# Shaping a nanobody against a bacterial UBC core domain

The target is a bacterial protein containing a UBC core domain, and the sequence used here may represent just one domain of it. The site under study is a surface of strands and neighboring loops, approached by a 113-residue nanobody.

Target sequence: MSLLPSADRRYLAGRGLEYREVTDGAQRGVILTGFRLPSAKYQVDAASILILLPSGYPDVAPDMFYALPWLQLVPAQRYPKAADQPVQFEGHRWQRWSRHNTSWRPGVDGLSTMLKRVEQALLEAA

Starting nanobody: QVQLVESGGGLVQPGRSLRLSCAASGYTSNFIYMAWYRQAPGKQRELVASILINGSTKYADSVKGRFTISRDNGKNTVYLQMNSLKPEDTAVYYCNVEGPDYWGQGTQVTVSS

Folding the sequences together gives this model.
């Protein structure tokens, strides 16, 4: 059984995003592979992005997102604010991006909402 | 648990080649990101080349056309083929995977002028 609602699967397919659904113990999530990054901002041009799905998703929002490789701002060669802590998932130590948005509309919001938040965070990071 | 062992460094004349290897152990799946960094005395460590699991590569401008990064997922190994070496390439070369926690001890490359 898919971990994702049908609306999320249609959204990901419509954007042509490569992804896989993953579990590690009780944690469930989706990993987007080859996720494009803002030009010339990070030491790589693409990354894997993990979004963990909380109990009650999609009525409950995902809280944070996670990146591999760990993303450094260029030319400074440092991690963005609130992106310097690890989380262990699927045998990897992912870079946790602590970005909290409080508005979430059950029945409306899903991965389309969350990925816009991810994109905005990656664009605005300092 | 993850251990990275670099090899292949040494002293060479300008214009010659070296091939660096970094073998990884203690890991249960393929690394998403493998990279070579280098650090010359008195300078910050800089990215030399990186390779993602999907085969995408990135190179520092100073090494494009001379260095090639590659990986063997069956051996959990990343390579750096360094051709047309210049004195400016003299540095300790470090293997890195995925983030700040997994670095090799480094291998010295010296290009004598």
């Amino acid at each position: 059984m898919s971990l994702l609602p049908s609306a999320d699967r249609r959204y990901l397919a419509g954007r042509g995003l490569e992804y896989r659904e993953v579990t590690d113990g009780a944690q469930r999530g989706v990993i987007l592979t080859g996720f494009r990054l803002p030009s010339a901002k990070y030491q790589v041009d693409a990354a894997s992005i993990l979004i963990l799905l909380p109990s009650g998703y999609p009525d409950v929002a995902p809280d944070m997102f996670y990146a591999l490789p760990w993303l450094q701002l260029v030319p400074a060669q440092r991690y963005p604010k609130a992106a310097d802590q690890p989380v262990q998932f699927e045998g990897h130590r992912w870079q946790r991006w602590s970005r909290h948005n409080t508005s979430w509309r059950p029945g409306v919001d899903g991965l389309s909402t969350m990925l816009k938040r991810v994109e905005q965070a990656l664009l605005e990071a300092a | 648990q993850v251990q990275l062992v670099e090899s292949g460094g040494g002293l060479v004349q300008p214009g010659r080649s070296l091939r660096l290897s970094c073998a990884a152990s203690g890991y249960t799946s393929n690394f998403i990101y493998m990279a070579w960094y280098r650090q010359a005395p008195g300078k910050q460590r800089e990215l030399v080349a990186s390779i993602l699991i999907n085969g995408s590569t990135k190179y520092a401008d100073s090494v494009k056309g001379r260095f090639t990064i590659s990986r063997d997922n069956g051996k959990n190994t990343v390579y750096l083929q360094m051709n047309s070496l210049k004195p400016e390439d003299t540095a300790v070369y470090y293997c890195n995977v995925e983030g700040p926690d997994y670095w090799g001890q480094g291998t010295q490359v010296t290009v004598s002028s």

Numbering runs sequentially along each chain rather than following an antibody scheme. All structures and binding effects are computed, so they are presumably reasonable estimates, but none has been measured.

At the start, the nanobody's CDR1 loop meets target Val44, Leu68, Pro69 and His92. CDR2 reaches target Gln43 and Asp45, and CDR3 touches target Leu68, Trp70, Tyr79, His92 and Arg93. Each round changes the nanobody and compares the result with the parent sequence, the best design up to that point.

## Round 1

The changes p.Glu98Gly + p.Asp101Leu remove two acids from CDR3. Glu98 rests against target Leu68, hydrogen-bonds to target His92 and pairs its backbone with that of target Trp70. Asp101 forms a salt bridge with target Arg93.

The pair is predicted to be very harmful and is dropped. No reliable binding arrangement emerges. Losing either side chain could be responsible.

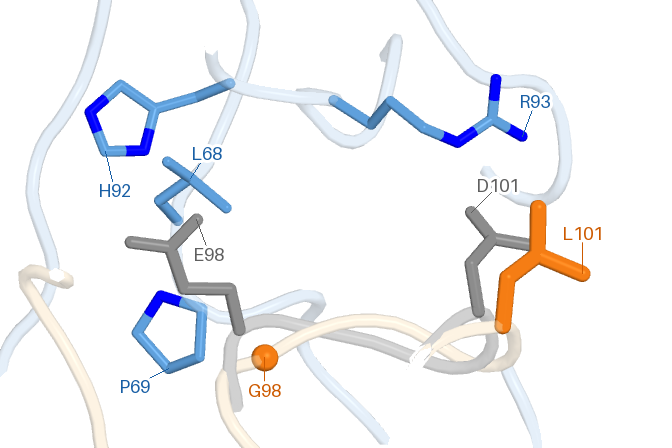
The changes p.Glu98Gly + p.Asp101Leu are overlaid on the parent complex near target Leu68, His92 and Arg93, with old side chains gray, new ones orange and target residues blue. Each close-up shows one of several predicted models, with close polar atoms joined by dashes; the description keeps to bonds found in a majority of the models.

## Round 2

In p.Ser29Val + p.Asp101Gln, CDR1 loses a serine that grazes target His92, and CDR3 loses the acid paired with target Arg93.

This combination is also predicted to be severely harmful, and the complex becomes uncertain. Glutamine can hydrogen-bond but cannot form a salt bridge, a plausible cost, although Val29 may contribute.

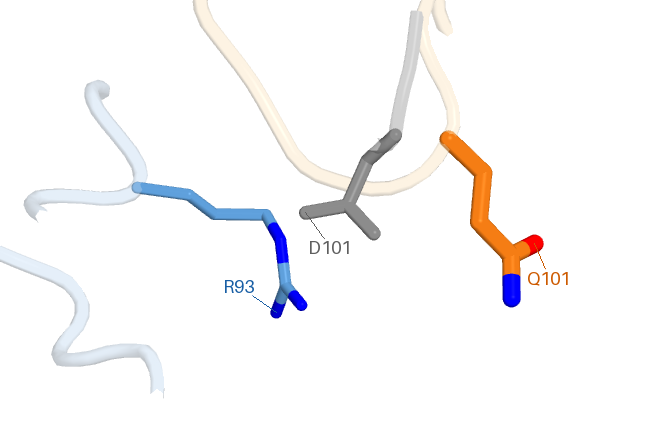
The change p.Asp101Gln is overlaid on the parent complex beside target Arg93.

## Round 3

Both changes in p.Tyr27His + p.Ser29Phe lie in CDR1 near target His92, which Tyr27 hydrogen-bonds to and Ser29 only brushes.

Together they are predicted to be strongly harmful, leaving no dependable placement. The large phenylalanine may crowd this edge of the site, but its effect cannot be separated from that of His27.

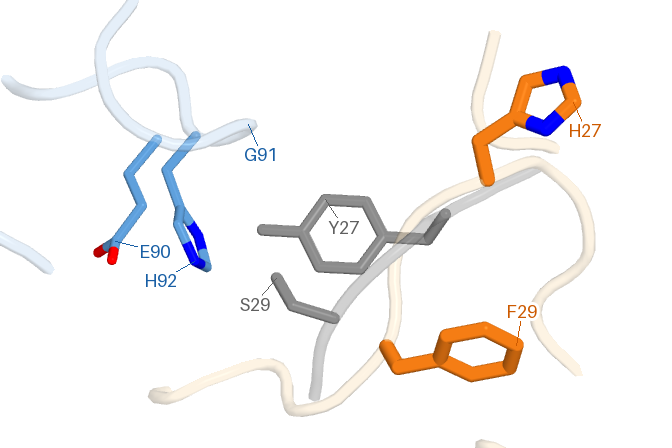
The changes p.Tyr27His + p.Ser29Phe are overlaid on the parent complex near target Glu90, Gly91 and His92.

## Round 4

The conservative pair p.Ile32Val + p.Asp101Glu shortens the CDR1 side chain lying against target Leu68 and lengthens the acid facing target Arg93.

The pair is predicted to be helpful, and both changes enter the parent sequence. Val32 still meets target Leu68, while Glu101 keeps the salt bridge and also lies against target Arg93. The extra methylene may improve that fit, though neither change is tested alone.

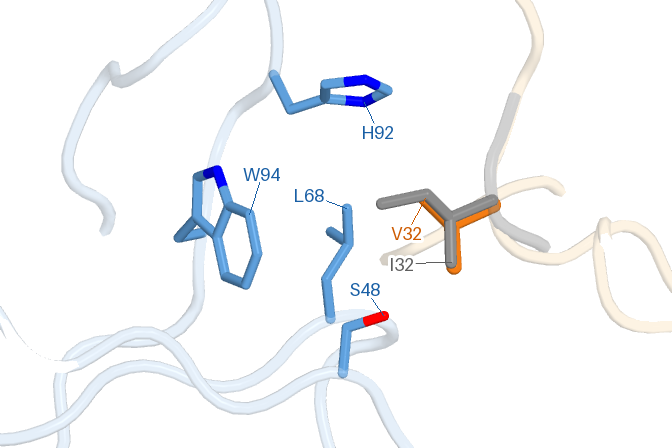
The change p.Ile32Val is shown with target Ser48, Leu68, His92 and Trp94.

## Round 5

The single change p.Glu101Thr replaces the acid that rests against target Arg93 and pairs with its charge.

It is predicted to be very harmful, with no well-defined complex. Threonine is short and neutral, so the loop, as it sits in this parent, probably depends on the acid's charge or reach.

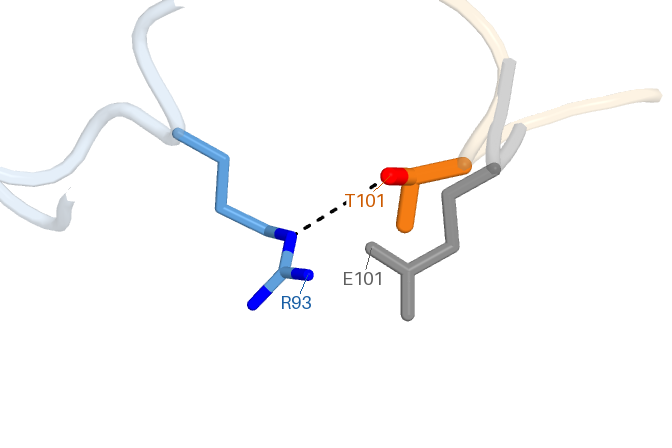
The change p.Glu101Thr is shown beside target Arg93.

## Round 6

The pair p.Phe31Trp + p.Glu98Val enlarges a CDR1 residue with no stable target contact and replaces the glutamate touching target Leu68, Trp70 and His92.

The predicted effect is severely harmful, and the nanobody finds no convincing position. Valine cannot make glutamate's side-chain hydrogen bond, but Trp31 might equally disturb CDR1.

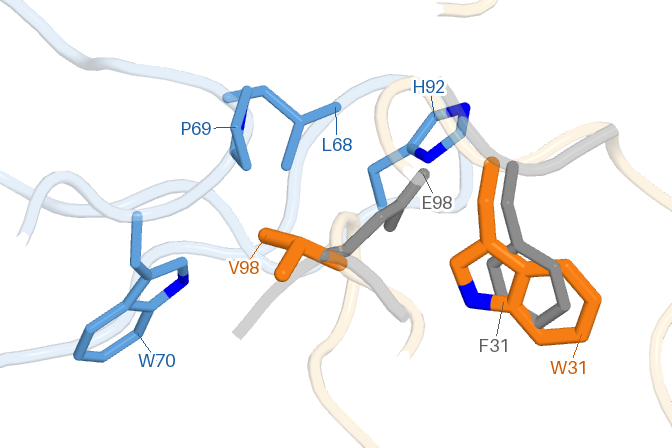
The changes p.Phe31Trp + p.Glu98Val are overlaid on the parent complex near target Leu68, Pro69, Trp70 and His92.

## Round 7

With p.Pro100Phe, an aromatic residue replaces the CDR3 proline nestled against target Trp70 and Tyr79.

This change is predicted to be helpful and joins the parent sequence. Phe100 lies against target Trp70 and Arg93, whose flat indole and guanidinium groups are good partners for a ring.

The surroundings adjust too. Tyr27 and Ser29 gain hydrogen bonds to the backbones of target Arg93 and Gly91, respectively, and the Gly99 backbone bonds to target Gln72. Glu98 loses target Leu68 and His92, and Leu52 leaves target Ala46. The gain may reflect both the ring and a backbone freed from proline's constraint.

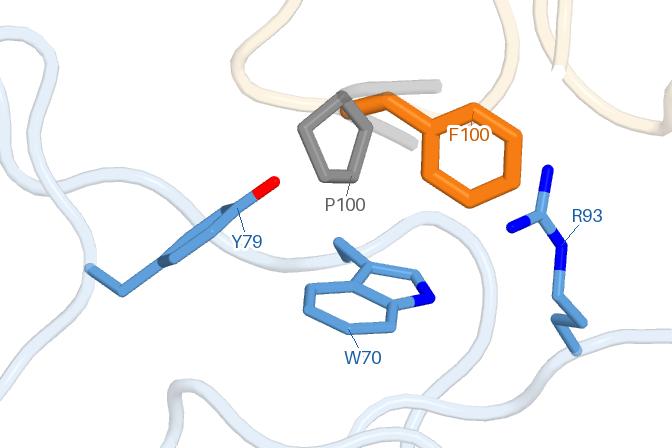
The change p.Pro100Phe is shown with target Trp70, Tyr79 and Arg93.

## Round 8

The changes p.Glu98Asn + p.Phe100Pro replace the glutamate whose backbone pairs with target Trp70 and remove the ring touching target Trp70 and Arg93.

The combination is predicted to be strongly harmful and is discarded. Pro100 returns to target Trp70 and Tyr79, while Asn98 keeps the backbone pairing and touches target Leu68 and His92. Ser29 and Asn30 bond to target His92 and Leu52 regains target Ala46, but the hydrogen bonds gained in round 7 disappear. Reversing that round probably explains part of the loss, and Asn98 may add to it.

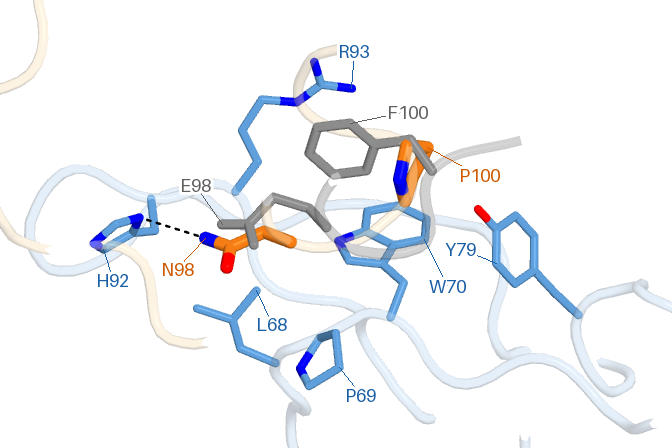
The changes p.Glu98Asn + p.Phe100Pro are shown with target Leu68, Trp70, Tyr79, His92 and Arg93.

## Round 9

In p.Asn30Ser + p.Lys58Glu, the CDR1 asparagine only skims target His92, whereas the CDR2 lysine forms a salt bridge with target Asp45.

The pair is predicted to be very harmful, giving no trustworthy complex. The charge reversal is the likelier cause, since it would place one acid opposite another, but it is not tested alone.

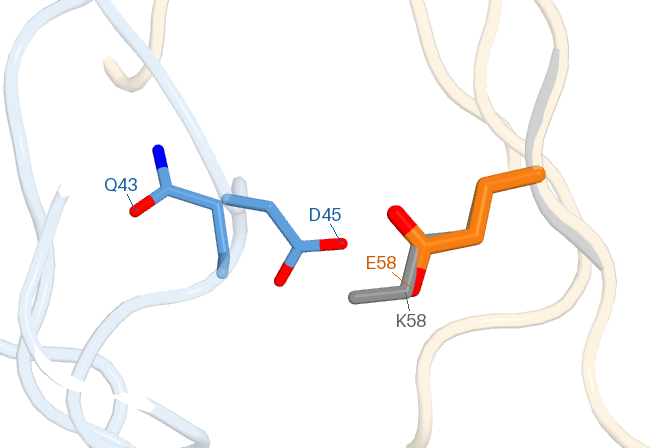
The change p.Lys58Glu is overlaid on the parent complex beside target Gln43 and Asp45.

## Round 10

The change p.Gly99Leu adds a side chain to a CDR3 residue whose backbone hydrogen-bonds to target Gln72 and Tyr79.

It is predicted to be severely harmful, and the binding arrangement becomes unclear. Glycine permits close approach and unusual backbone angles, and leucine may deny the loop either.

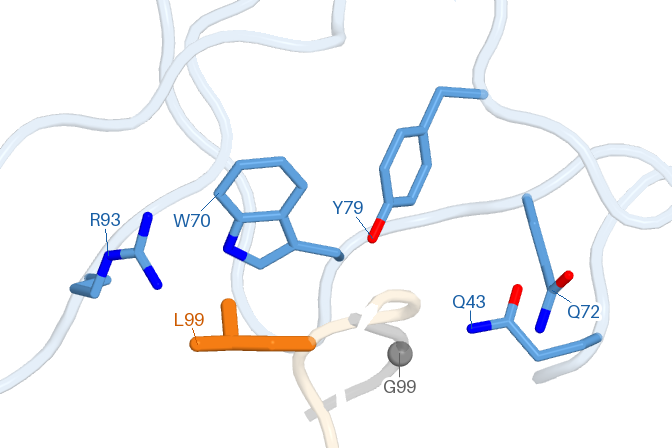
The change p.Gly99Leu is shown among target Gln43, Trp70, Gln72, Tyr79 and Arg93.

## Round 11

Next comes p.Val32Trp + p.Glu101Thr. Val32 sits against target Leu68 and Pro69. In this parent, Glu101 lies along target Tyr79 and bonds to it through the backbone, rather than pairing with target Arg93.

The predicted result is strongly harmful, with no settled complex. Tryptophan may be too large for valine's space, and Thr101 is also suspect after round 5.

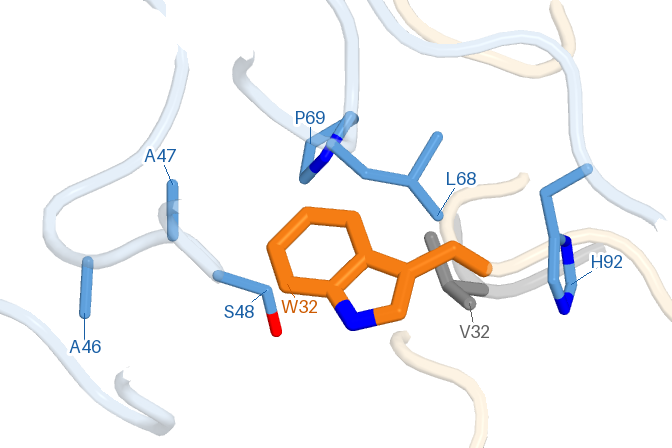
The change p.Val32Trp is overlaid on the parent complex near target Ala46, Ser48, Leu68, Pro69 and His92.

## Round 12

Three changes arrive together in p.Tyr27His + p.Phe100Tyr + p.Glu101Val. Tyr27 hydrogen-bonds to target His92 and the backbone of target Arg93, Phe100 touches target Trp70 and Arg93, and Glu101 lies along target Tyr79.

The set is predicted to be helpful, and all three enter the parent sequence. His27 makes no stable target contact. Tyr100 stays against target Trp70, hydrogen-bonds to target Arg93, plausibly through its hydroxyl, and bonds through its backbone to target Gln72. Val101 fits against target Gln72, Arg78 and Tyr79, keeping the backbone bond to the last.

Framework Arg45 gains a hydrogen bond to target Gln77 and Glu98 regains target Leu68, while Gly99 releases target Tyr79. No single change can take the credit, but the acid at 101 appears dispensable once that position faces target Tyr79.

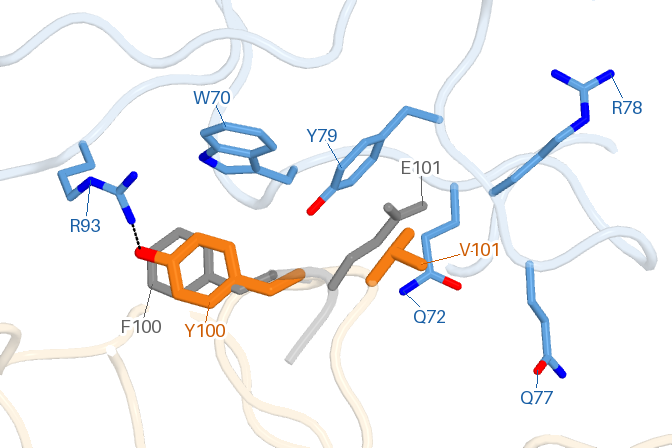
The changes p.Phe100Tyr + p.Glu101Val are shown with target Trp70, Gln72, Gln77, Arg78, Tyr79 and Arg93.

## Round 13

The change p.Gly99Ser puts a small polar side chain on the residue whose backbone bonds to target Gln72.

Even this is predicted to be very harmful, yielding no reliable complex. Since serine fails as leucine does, the difficulty may be having any side chain here.

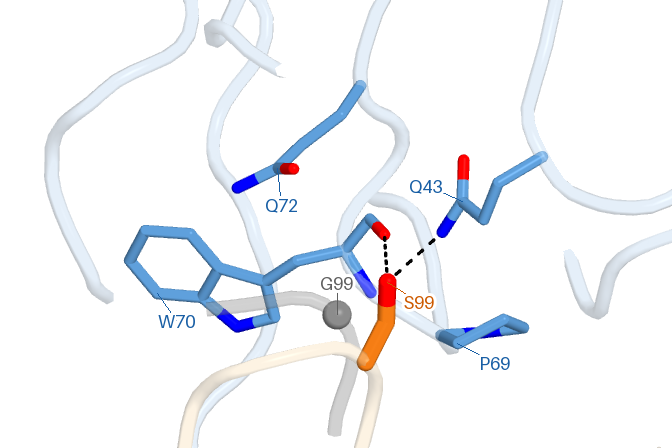
The change p.Gly99Ser is shown with target Gln43, Pro69, Trp70 and Gln72.

## Round 14

The set p.Asn96Gln + p.Gly99Val + p.Tyr100Trp enlarges three CDR3 residues. Asn96 grazes target Gln72, Gly99 bonds to it, and Tyr100 touches target Trp70, Gln72 and Arg93.

These changes are predicted to be severely harmful, leaving the placement unresolved. Losing Gly99 could suffice, so little can be concluded about Gln96 or Trp100.

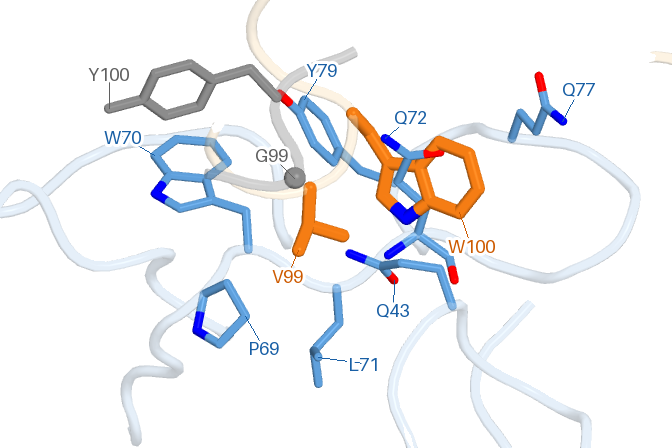
The changes p.Gly99Val + p.Tyr100Trp are overlaid on the parent complex near target Trp70, Gln72, Gln77 and Tyr79.

## Round 15

With p.Tyr100Pro, the starting residue replaces the tyrosine that lies against target Trp70 and hydrogen-bonds to target Gln72 and Arg93.

The reversal is predicted to be strongly harmful, and no clear complex forms. Proline lacks the aromatic ring, hydroxyl and backbone NH. Its earlier fit may have relied on an acid at 101, which is now absent.

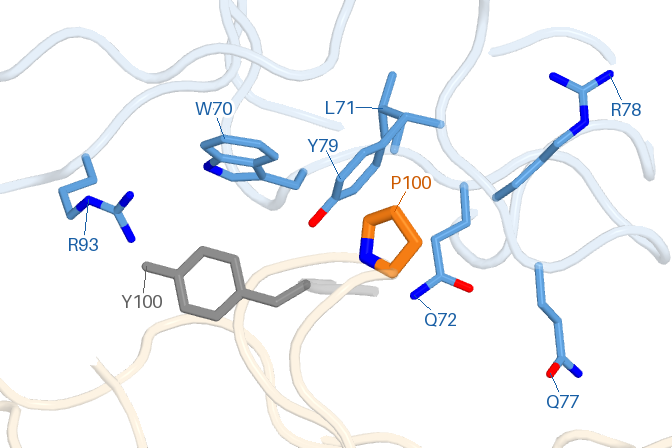
The change p.Tyr100Pro is overlaid on the parent complex near target Trp70, Gln72, Tyr79 and Arg93.

## Round 16

The pair p.Gly99Ala + p.Tyr100Phe adds a methyl group to the glycine bonded to target Gln72 and removes the hydroxyl from the tyrosine bonded to target Arg93.

The prediction is again very harmful, with an uncertain complex. Phenylalanine serves well in round 7, so suspicion falls mainly on Ala99, although the lost hydroxyl may matter.

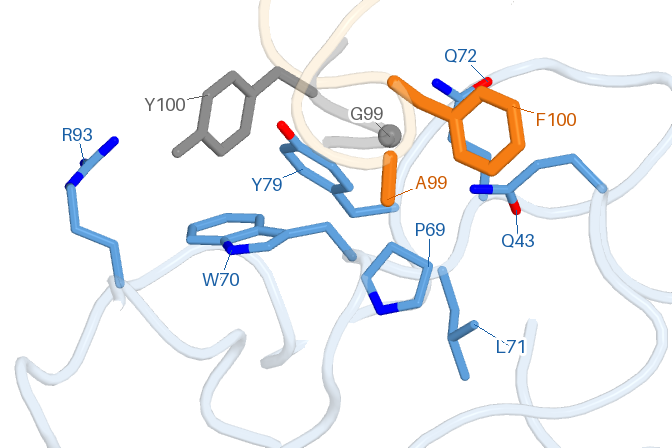
The changes p.Gly99Ala + p.Tyr100Phe are overlaid on the parent complex near target Trp70, Gln72, Tyr79 and Arg93.

## Round 17

The change p.Gly99Pro puts a rigid ring where the flexible backbone bonds to target Gln72.

It is predicted to be severely harmful, with no credible placement. Proline restricts backbone angles and takes up room, consistent with an apparent need for glycine.

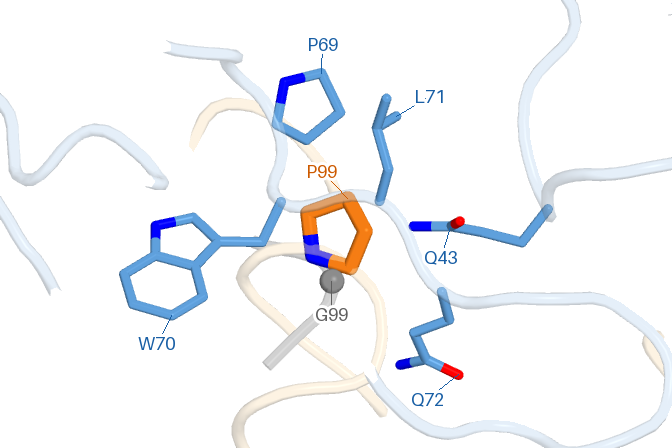
The change p.Gly99Pro is overlaid on the parent complex near target Gln43, Pro69, Trp70 and Gln72.

## Round 18

Tested alone, p.Glu98Gly removes the side chain resting against target Leu68, at the residue whose backbone pairs with target Trp70.

This is predicted to be strongly harmful, and the complex loses definition. Glycine could still make the backbone bond, so the glutamate side chain probably supplies packing or steadies the loop.

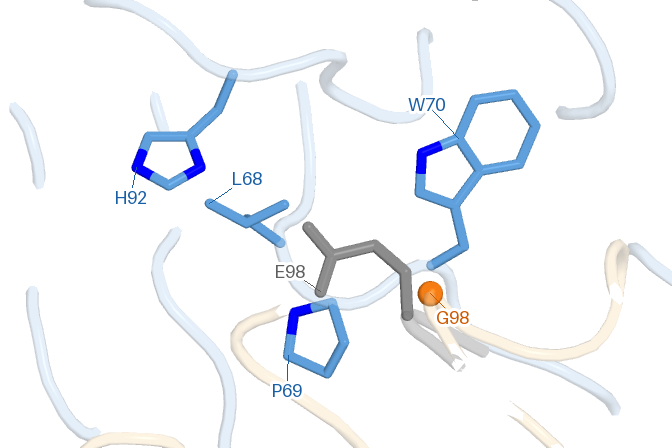
The change p.Glu98Gly is overlaid on the parent complex near target Leu68, Pro69, Trp70 and His92.

## Round 19

The changes p.Tyr33Lys + p.Tyr100Phe replace two tyrosines. Tyr33 in CDR1 covers target Gln43, Val44 and Pro69, while Tyr100 engages target Trp70, Gln72 and Arg93.

The pair is predicted to be very harmful and is set aside. The nanobody adopts a different position, where Lys33 only brushes target Glu18 and Phe100 has no stable contact. A charged, flexible lysine probably suits the largely nonpolar patch poorly, though Phe100 may share the responsibility.

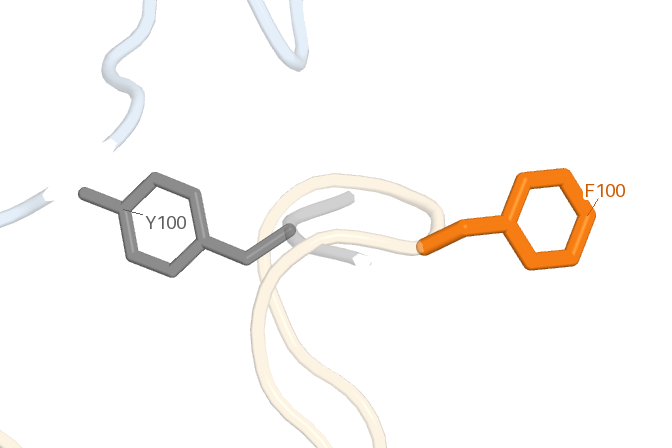
The change p.Tyr100Phe is shown with the parent overlaid on the variant, and no target residue is near enough to be drawn.

## What this target wants from a binder

The best design overall comes from round 12 and carries p.Tyr27His + p.Ile32Val + p.Pro100Tyr + p.Asp101Val. Its modelled interface is well defined, and it is predicted to be a large improvement on the start.

Final nanobody: QVQLVESGGGLVQPGRSLRLSCAASGHTSNFVYMAWYRQAPGKQRELVASILINGSTKYADSVKGRFTISRDNGKNTVYLQMNSLKPEDTAVYYCNVEGYVYWGQGTQVTVSS

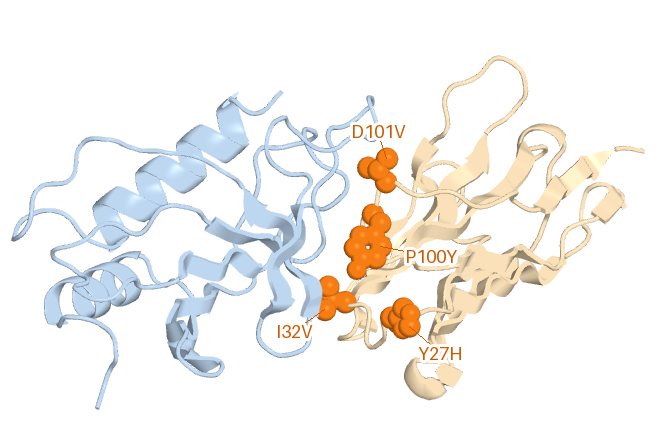
The whole final complex shows the target in pale blue and the nanobody in pale orange, with side chains that differ from the start as orange spheres.

The predictions favor a CDR3 whose residues 98 to 101 form backbone hydrogen bonds with target Trp70, Gln72 and Tyr79. They favor glutamate at 98 against target Leu68, glycine at 99, and an aromatic residue at 100 against target Trp70, with tyrosine also bonding to target Arg93. Position 101 depends on context: an acid suits the early arrangement facing target Arg93, while valine fits the later one beside target Gln72, Arg78 and Tyr79.

Around this core, the favored design keeps a modest aliphatic residue at 32 against target Leu68, tyrosine at 33 over target Val44 and Pro69, and lysine at 58 opposite target Asp45. Framework Tyr37 and Arg45 meet target Gln77, though neither is varied.

The predictions argue most clearly against replacing Gly99, removing the side chain at 98, restoring proline at 100 in the final loop, or using threonine at 101. On weaker evidence from combined changes, they also disfavor bulk at 29 or 32, lysine at 33 and an acid at 58.